Antibody replacements against ribosomal protein uL18

The antibody covers a surface of bacterial large ribosomal subunit protein uL18 made up of a short strand, nearby loops and parts of helices. No laboratory measurement is involved: structures and outcomes alike are computed.

Target sequence: MKVKIGKHTSDRKANRLKKKIRIRKTVTGTAERPRLCVFRSGKHMYAQIINDVDGTTLVAVSSLGNEDKSGIELAKHVGVEAAKAATSKKITSVVFDRNGYLYHGRIKSLAEGAREGGLNF

Starting antibody Fv: VH: QVQLQQPGAELVKPGASVKLSCKASGYTFKTHFMNWVKQRPGQGLEWIGNIFPGNGLTNYNEKFKRKATLTVDTSSSTAYMQLSSLTSDDSAVYYCVRMGNVGVPDTYWGQGTLVTVSA VL: DIVMTQAAPSVSVTPGESVSISCRSSKSVSDGNGLQFLYWFLQRPGQSPQLLIYRASKRASGVPDRFSGSGSGTAFTLRISRVEAEDVGVYYCLQDMEPPETFGAGTKLELK

Modelled complex:
């Protein structure tokens, strides 16, 4: 799909949209290895684990309500919480979807927390 | 095919221990929880606990925490449950179960081992 | 612990007719995403249990469409239409929302 970018569209938004479309073409979760997808909005981090075969969200966690941590530390905590929620539901293997973000900073820290919490990817 | 093989019966004396085995085949043993379930004759099902063979993580029903010990031998794809200090209340069928989850519902039960505690 | 209650210890049904089996949980077995952590098993005489329903309403592979599940939160129903002799056995509900996993006490289905 070709995205039409107007003169007033932020280059960062446009680039992220193009990356999202490209990643969706190559990252697909299954029932056996659902997709761990990350999202950030402002100072908060979100993680979902999704079975793309039937469109079911198996786990959803966020940093909302966490007042003790920020930045990298908060992202790692969200990763650990995603893993705890997943393993309590007997989900131990996922495919990681960085959702158009670069794999560093908060995104990398969330992934590391998820691995430390017991998810394999 | 997934198969869970259990011995048919064990006859044991009160106060002894018994170690029940569950040999798994047809899937990757290390990547799925193994569960244990008790059923006394003519009665319902009770979850004892589970073990994840990949890292040895165990979860126990508190009711059974002093009674049962779950272990695995990953080289033989075999799960074990040891029952200690046996009494007549421990006489039951014990199943191993590869239990499904909300995403992957496939569930496989062993045939069960009948444990009889008799003087 | 989440207590699973099957109020009827047994039900009797004429072959070809329908029956419903109830299960209630002491606490919601639905998560924040709307998933129902509720399962139904059938144990036929002399056999290991077999999965019939998962996620409260989805049939396991190979289960006839005359078995259906419904409900949410704390109240669930298994419906069996056009009951056959092979349906005789004990039906259990199970939750795995939180440890320990807990079963209902079972409901025995008998033919009249």

Numbering runs sequentially along each chain. Antibody residues are marked heavy or light, and all others belong to the target. Each candidate is compared with the parent sequence, the best design up to that point.

1. What does heavy F33->D + heavy M99->H + heavy G100->P + heavy N101->F do? Prediction: The candidate ranks lower, with no reliable placement on the target. In the parent, heavy F33 in CDR-H1 rests against target K90 and T92, while heavy N101 in CDR-H3 hydrogen-bonds to the K90 backbone. Both side chains are lost, and proline may also distort the loop.

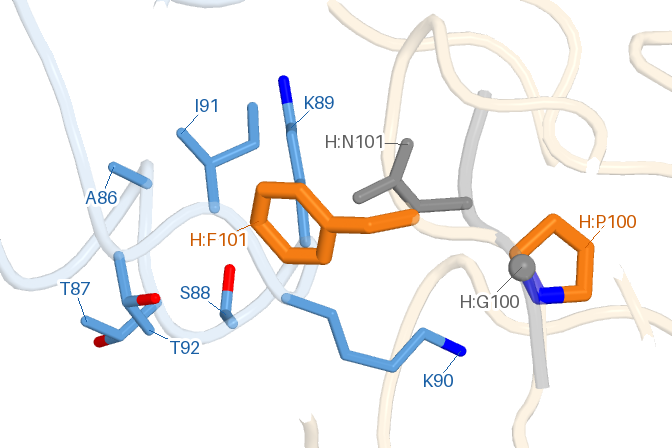
Heavy N101->F and heavy G100->P overlaid on the parent's pose near target K89 and K90, with old side chains gray, new ones orange and target residues blue. Dashes in these pictures mark polar contacts in a single prediction; the text follows the consensus of the predictions, so the two can differ.

2. How does heavy G103->L + heavy V104->G + light F37->Y fare? Prediction: It comes out behind, and its pose is uncertain. Glycine removes the side chain that meets target A31 and E32, while tyrosine adds a hydroxyl to the ring against K89. Either could contribute.

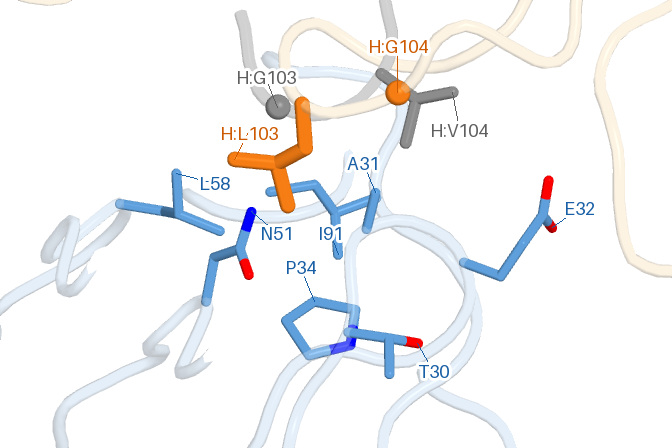
Heavy G103->L and heavy V104->G near target A31 and E32.

3. What follows from heavy F33->Y + light L35->I + light R55->K? Prediction: The effect is negative, and no dependable complex emerges. The parent's light L35 lies against target T56 and L58, and light R55 bonds with both D54 and T56. These contacts may depend on shape as well as chemical class.

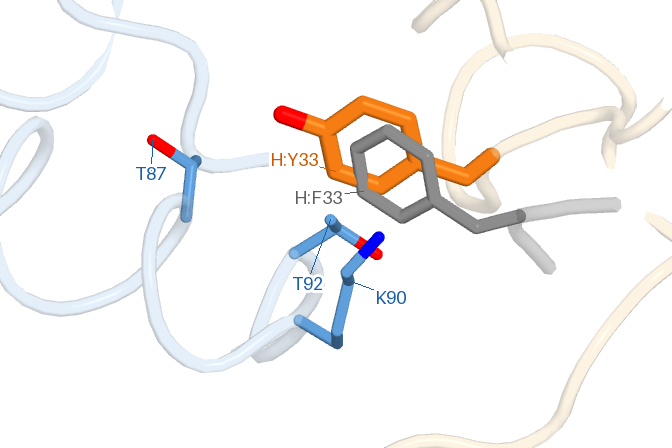
Heavy F33->Y near target T87, K90 and T92.

4. Where does heavy T31->Y + light N33->I + light D96->K rank? Prediction: It ranks lower, without a trustworthy pose. Light D96 in CDR-L3 forms a salt bridge with target K90 in the parent, so repulsion from the new lysine is a plausible cause.

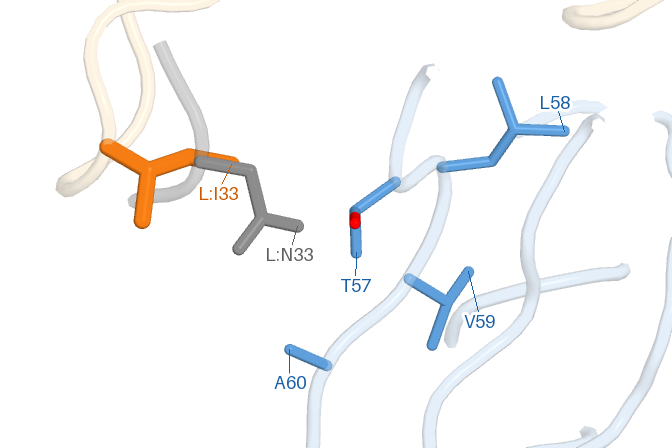
Light N33->I overlaid on the parent's pose beside target T57 to A60.

5. What is the effect of heavy N101->I + heavy G103->T + light D31->P? Prediction: This is a poorer predicted binder, with unresolved geometry. Isoleucine cannot make a side-chain hydrogen bond to target K90, and proline removes the charge that pairs with K89.

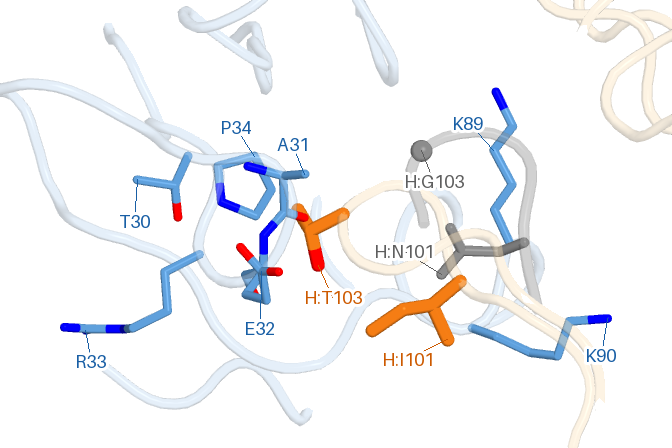
Heavy N101->I and heavy G103->T overlaid on the parent's pose near target A31, E32 and K90.

6. How does heavy F52->Y + heavy V102->A + light N33->L compare? Prediction: It comes out far ahead and becomes the parent sequence. Heavy Y52 in CDR-H2 keeps the contact with target T92 and adds a hydrogen bond to N120. Light L33 in CDR-L1 settles against strand residues T57, L58 and V59, which asparagine only grazes, although light L35 loses T56. Heavy A102 makes little contact, so the new hydrogen bond and nonpolar packing are the likelier explanations.

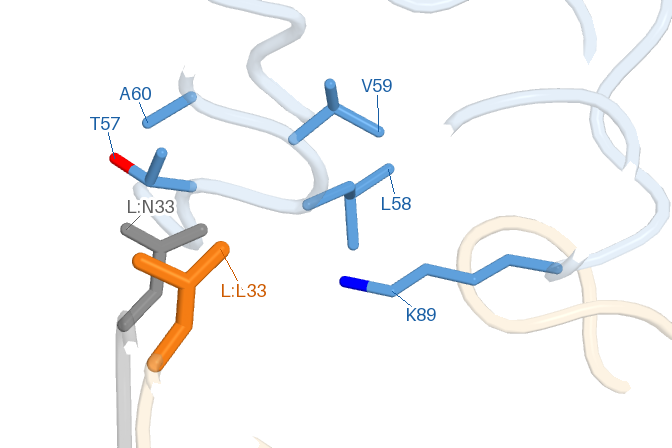
Light N33->L beside target T57 to A60.

7. What happens with heavy N101->G + light G32->K + light R55->H? Prediction: The candidate ranks higher and is carried forward. Glycine gives up the hydrogen bond to target K90, histidine loses D54 and T56, and light position 32 has no stable contact either way. However, heavy A102 now presses against K89 and I91, and heavy P105 against A31. Glycine may let CDR-H3 settle well enough to offset the losses.

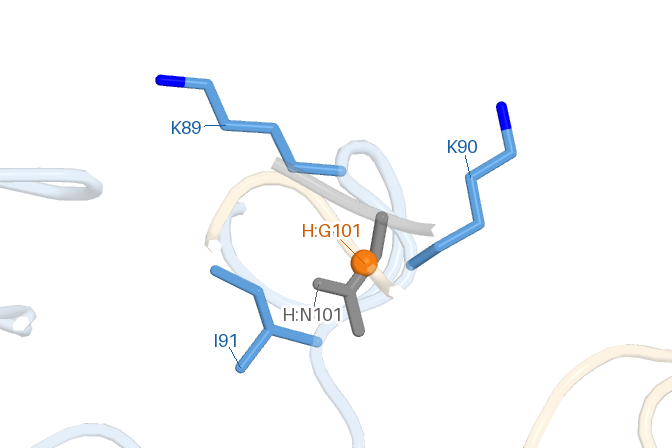
Heavy N101->G near target K89, K90 and I91.

8. What does heavy H32->F + heavy F33->I + heavy G54->K + light H55->R do? Prediction: The effect is positive, making this the parent sequence. Where glycine has no steady contact, heavy K54 hydrogen-bonds to target N120 and the L119 backbone. Light R55 regains D54 and T56, heavy I33 keeps K90 and T92, and heavy F32 remains peripheral. Heavy Y52 also gains a bond to the G118 backbone. Together these additions probably outweigh a few contacts lost at I91 and T56.

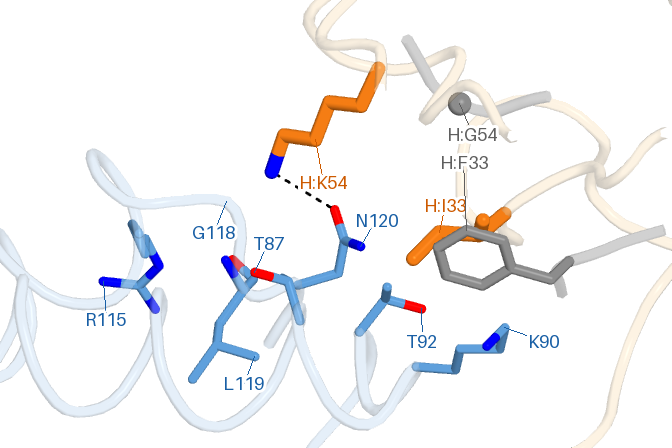
Heavy F33->I and heavy G54->K near target K90, T92, L119 and N120.

9. How does heavy N35->E + heavy Y52->L + heavy V104->L fare? Prediction: It comes out behind. Heavy E35 gains a salt bridge to target K90, and heavy L104 fits against A31. Heavy L52, however, keeps only T92, suggesting that the lost hydrogen bonds to G118 and N120 matter more than those gains.

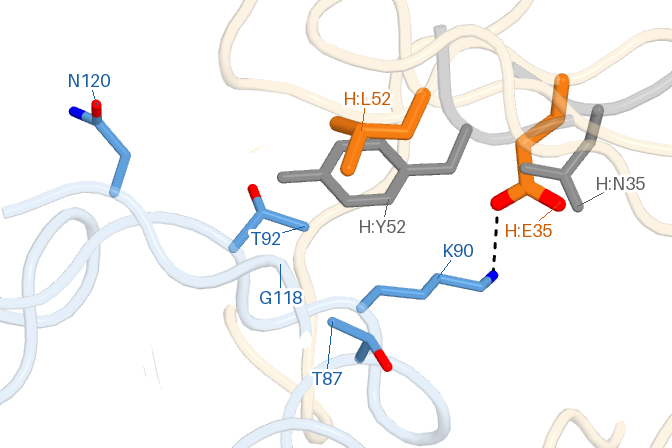
Heavy Y52->L and heavy N35->E near target K90, T92, G118 and N120.

10. Where does heavy T31->V + heavy I33->L + light L35->R rank? Prediction: It ranks far lower and cannot be placed reliably. In the parent, the two heavy positions flank target T92, and light L35 meets L58. A charged arginine may suit that nonpolar partner badly.

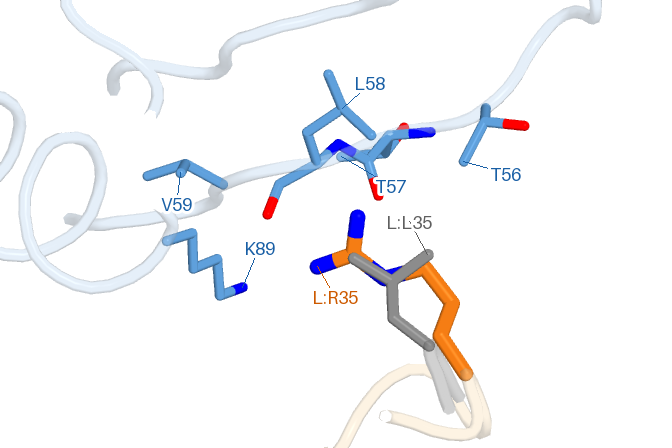
Light L35->R overlaid on the parent's pose near target T56 and L58.

11. What follows from heavy I33->L + heavy G103->H + light L33->V + light D96->E? Prediction: The result is a much poorer predicted binder. Heavy H103 adds packing with target A31, L58 and I91, and light E96 preserves the K90 salt bridge. But heavy L33 loses T92, the shorter light V33 loses V59 and A60, and heavy A102 loses its backbone hydrogen bond with K89. Added bulk may displace CDR-H3.

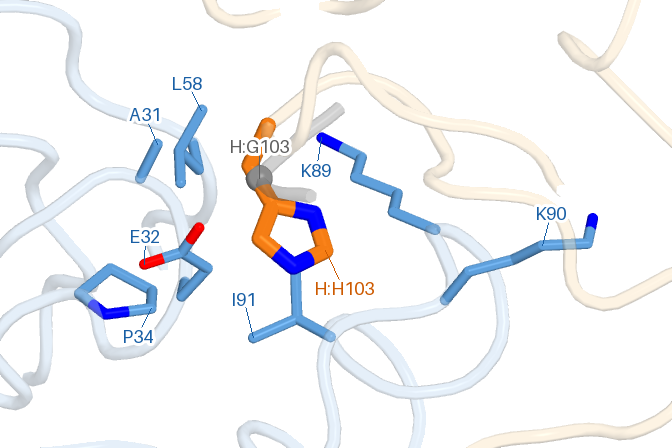
Heavy G103->H near target A31, L58 and I91.

12. What is the effect of heavy F32->N + light L33->F + light R55->Q + light E101->Q? Prediction: It is strongly negative. Light F33 covers the same strand residues as leucine, and heavy position 32 has little contact to lose. The neutral glutamines forfeit salt bridges to target D54 and K90, a likelier cause. Since candidate 7 advances without light R55, the D54 loss may not be the main one.

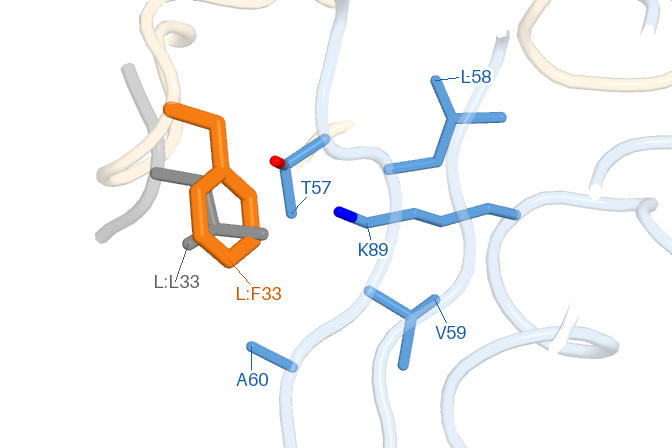
Light L33->F beside target T57 to A60.

13. How does heavy Y52->F + heavy P105->I + light F37->Y compare? Prediction: It comes out far behind. Lacking the hydroxyl, heavy F52 makes no hydrogen bonds to target G118 or N120, and heavy K54 also lets go of N120. Heavy I105 finds no stable partner. A new bond from light Y37 to K89 apparently cannot compensate.

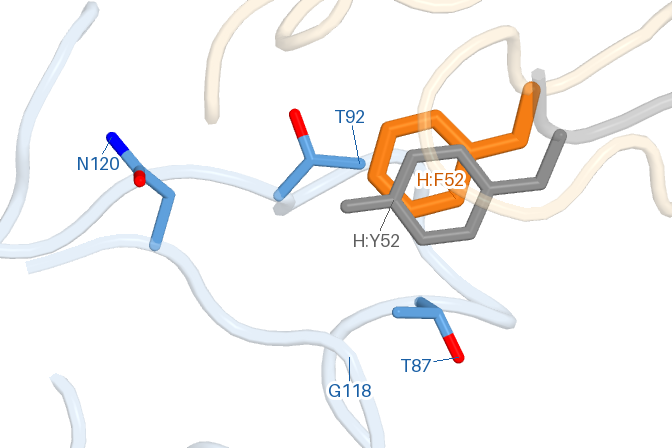
Heavy Y52->F near target T92, G118 and N120.

14. What happens with heavy T31->Q + heavy I33->Y + heavy Y52->H + light L33->I? Prediction: The candidate ranks much lower. Heavy Q31 loses a backbone hydrogen bond to target T92, and heavy Y33 loses packing there. Heavy H52 bonds to T92 instead of G118 and N120, while light I33 misses A60. The cost may be spread across these sites.

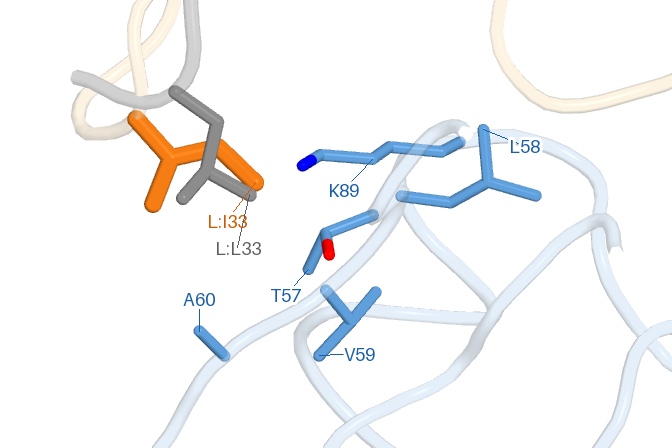
Light L33->I beside target T57 to A60.

15. What does heavy N50->G + heavy G101->F + light L35->R do? Prediction: It gives a far poorer predicted binder, with no credible pose to explain why. Phenylalanine may crowd target K89 and K90, which glycine only brushes, and arginine again replaces a nonpolar partner of L58.

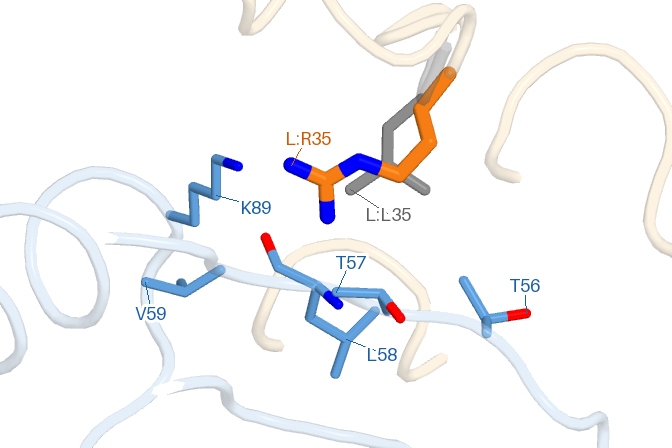
Light L35->R overlaid on the parent's pose near target L58 and K89.

16. How does heavy I33->T + heavy Y52->F + heavy K54->R fare? Prediction: It comes out behind. Heavy T33 loses target T92. Heavy F52 gains contact with T87 and heavy R54 still lies against N120, but neither retains its hydrogen bonds. Packing alone seems a weak substitute along this loop.

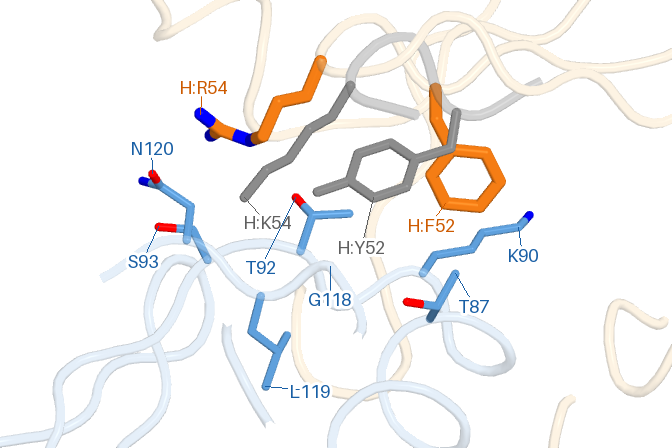
Heavy Y52->F and heavy K54->R near target G118, L119 and N120.

Candidate 8 is the best design overall and a far better predicted binder than the start. It carries heavy H32->F + heavy F33->I + heavy F52->Y + heavy G54->K + heavy N101->G + heavy V102->A + light G32->K + light N33->L.

Final sequence: VH: QVQLQQPGAELVKPGASVKLSCKASGYTFKTFIMNWVKQRPGQGLEWIGNIYPKNGLTNYNEKFKRKATLTVDTSSSTAYMQLSSLTSDDSAVYYCVRMGGAGVPDTYWGQGTLVTVSA VL: DIVMTQAAPSVSVTPGESVSISCRSSKSVSDKLGLQFLYWFLQRPGQSPQLLIYRASKRASGVPDRFSGSGSGTAFTLRISRVEAEDVGVYYCLQDMEPPETFGAGTKLELK

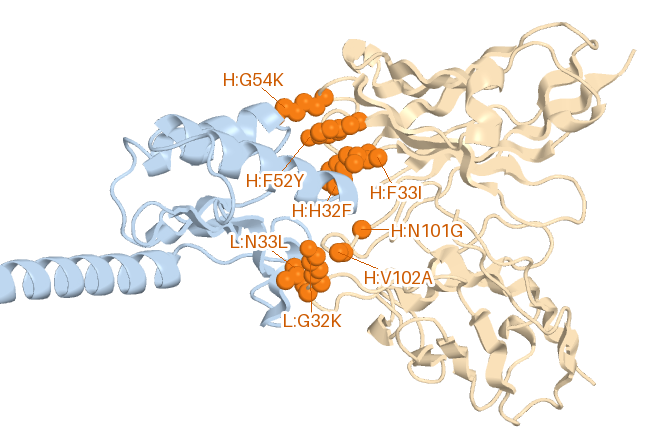
The final complex, with the target pale blue, the antibody pale orange and side chains that differ from the start as orange spheres.

Because every candidate combines replacements, preferences at single positions are inferences. On the heavy chain, the predictions favor hydrogen-bond donors reaching target G118 to N120, namely heavy Y52 and heavy K54, with heavy T31 and heavy I33 holding T92. They also favor small residues at heavy 101 to 103, where the backbone of heavy A102 bonds to K89.

On the light chain, they favor leucines at positions 33 and 35 against the target strand, and light F37 against K89. Opposite charges complete the interface: light D31 for K89, light D96 and light E101 for K90, and light R55 and light K58 for D54. The predictions argue against removing the heavy Y52 hydroxyl, putting bulk at heavy 101 or 103, placing arginine at light 35, and neutralizing or reversing the acids around target K90.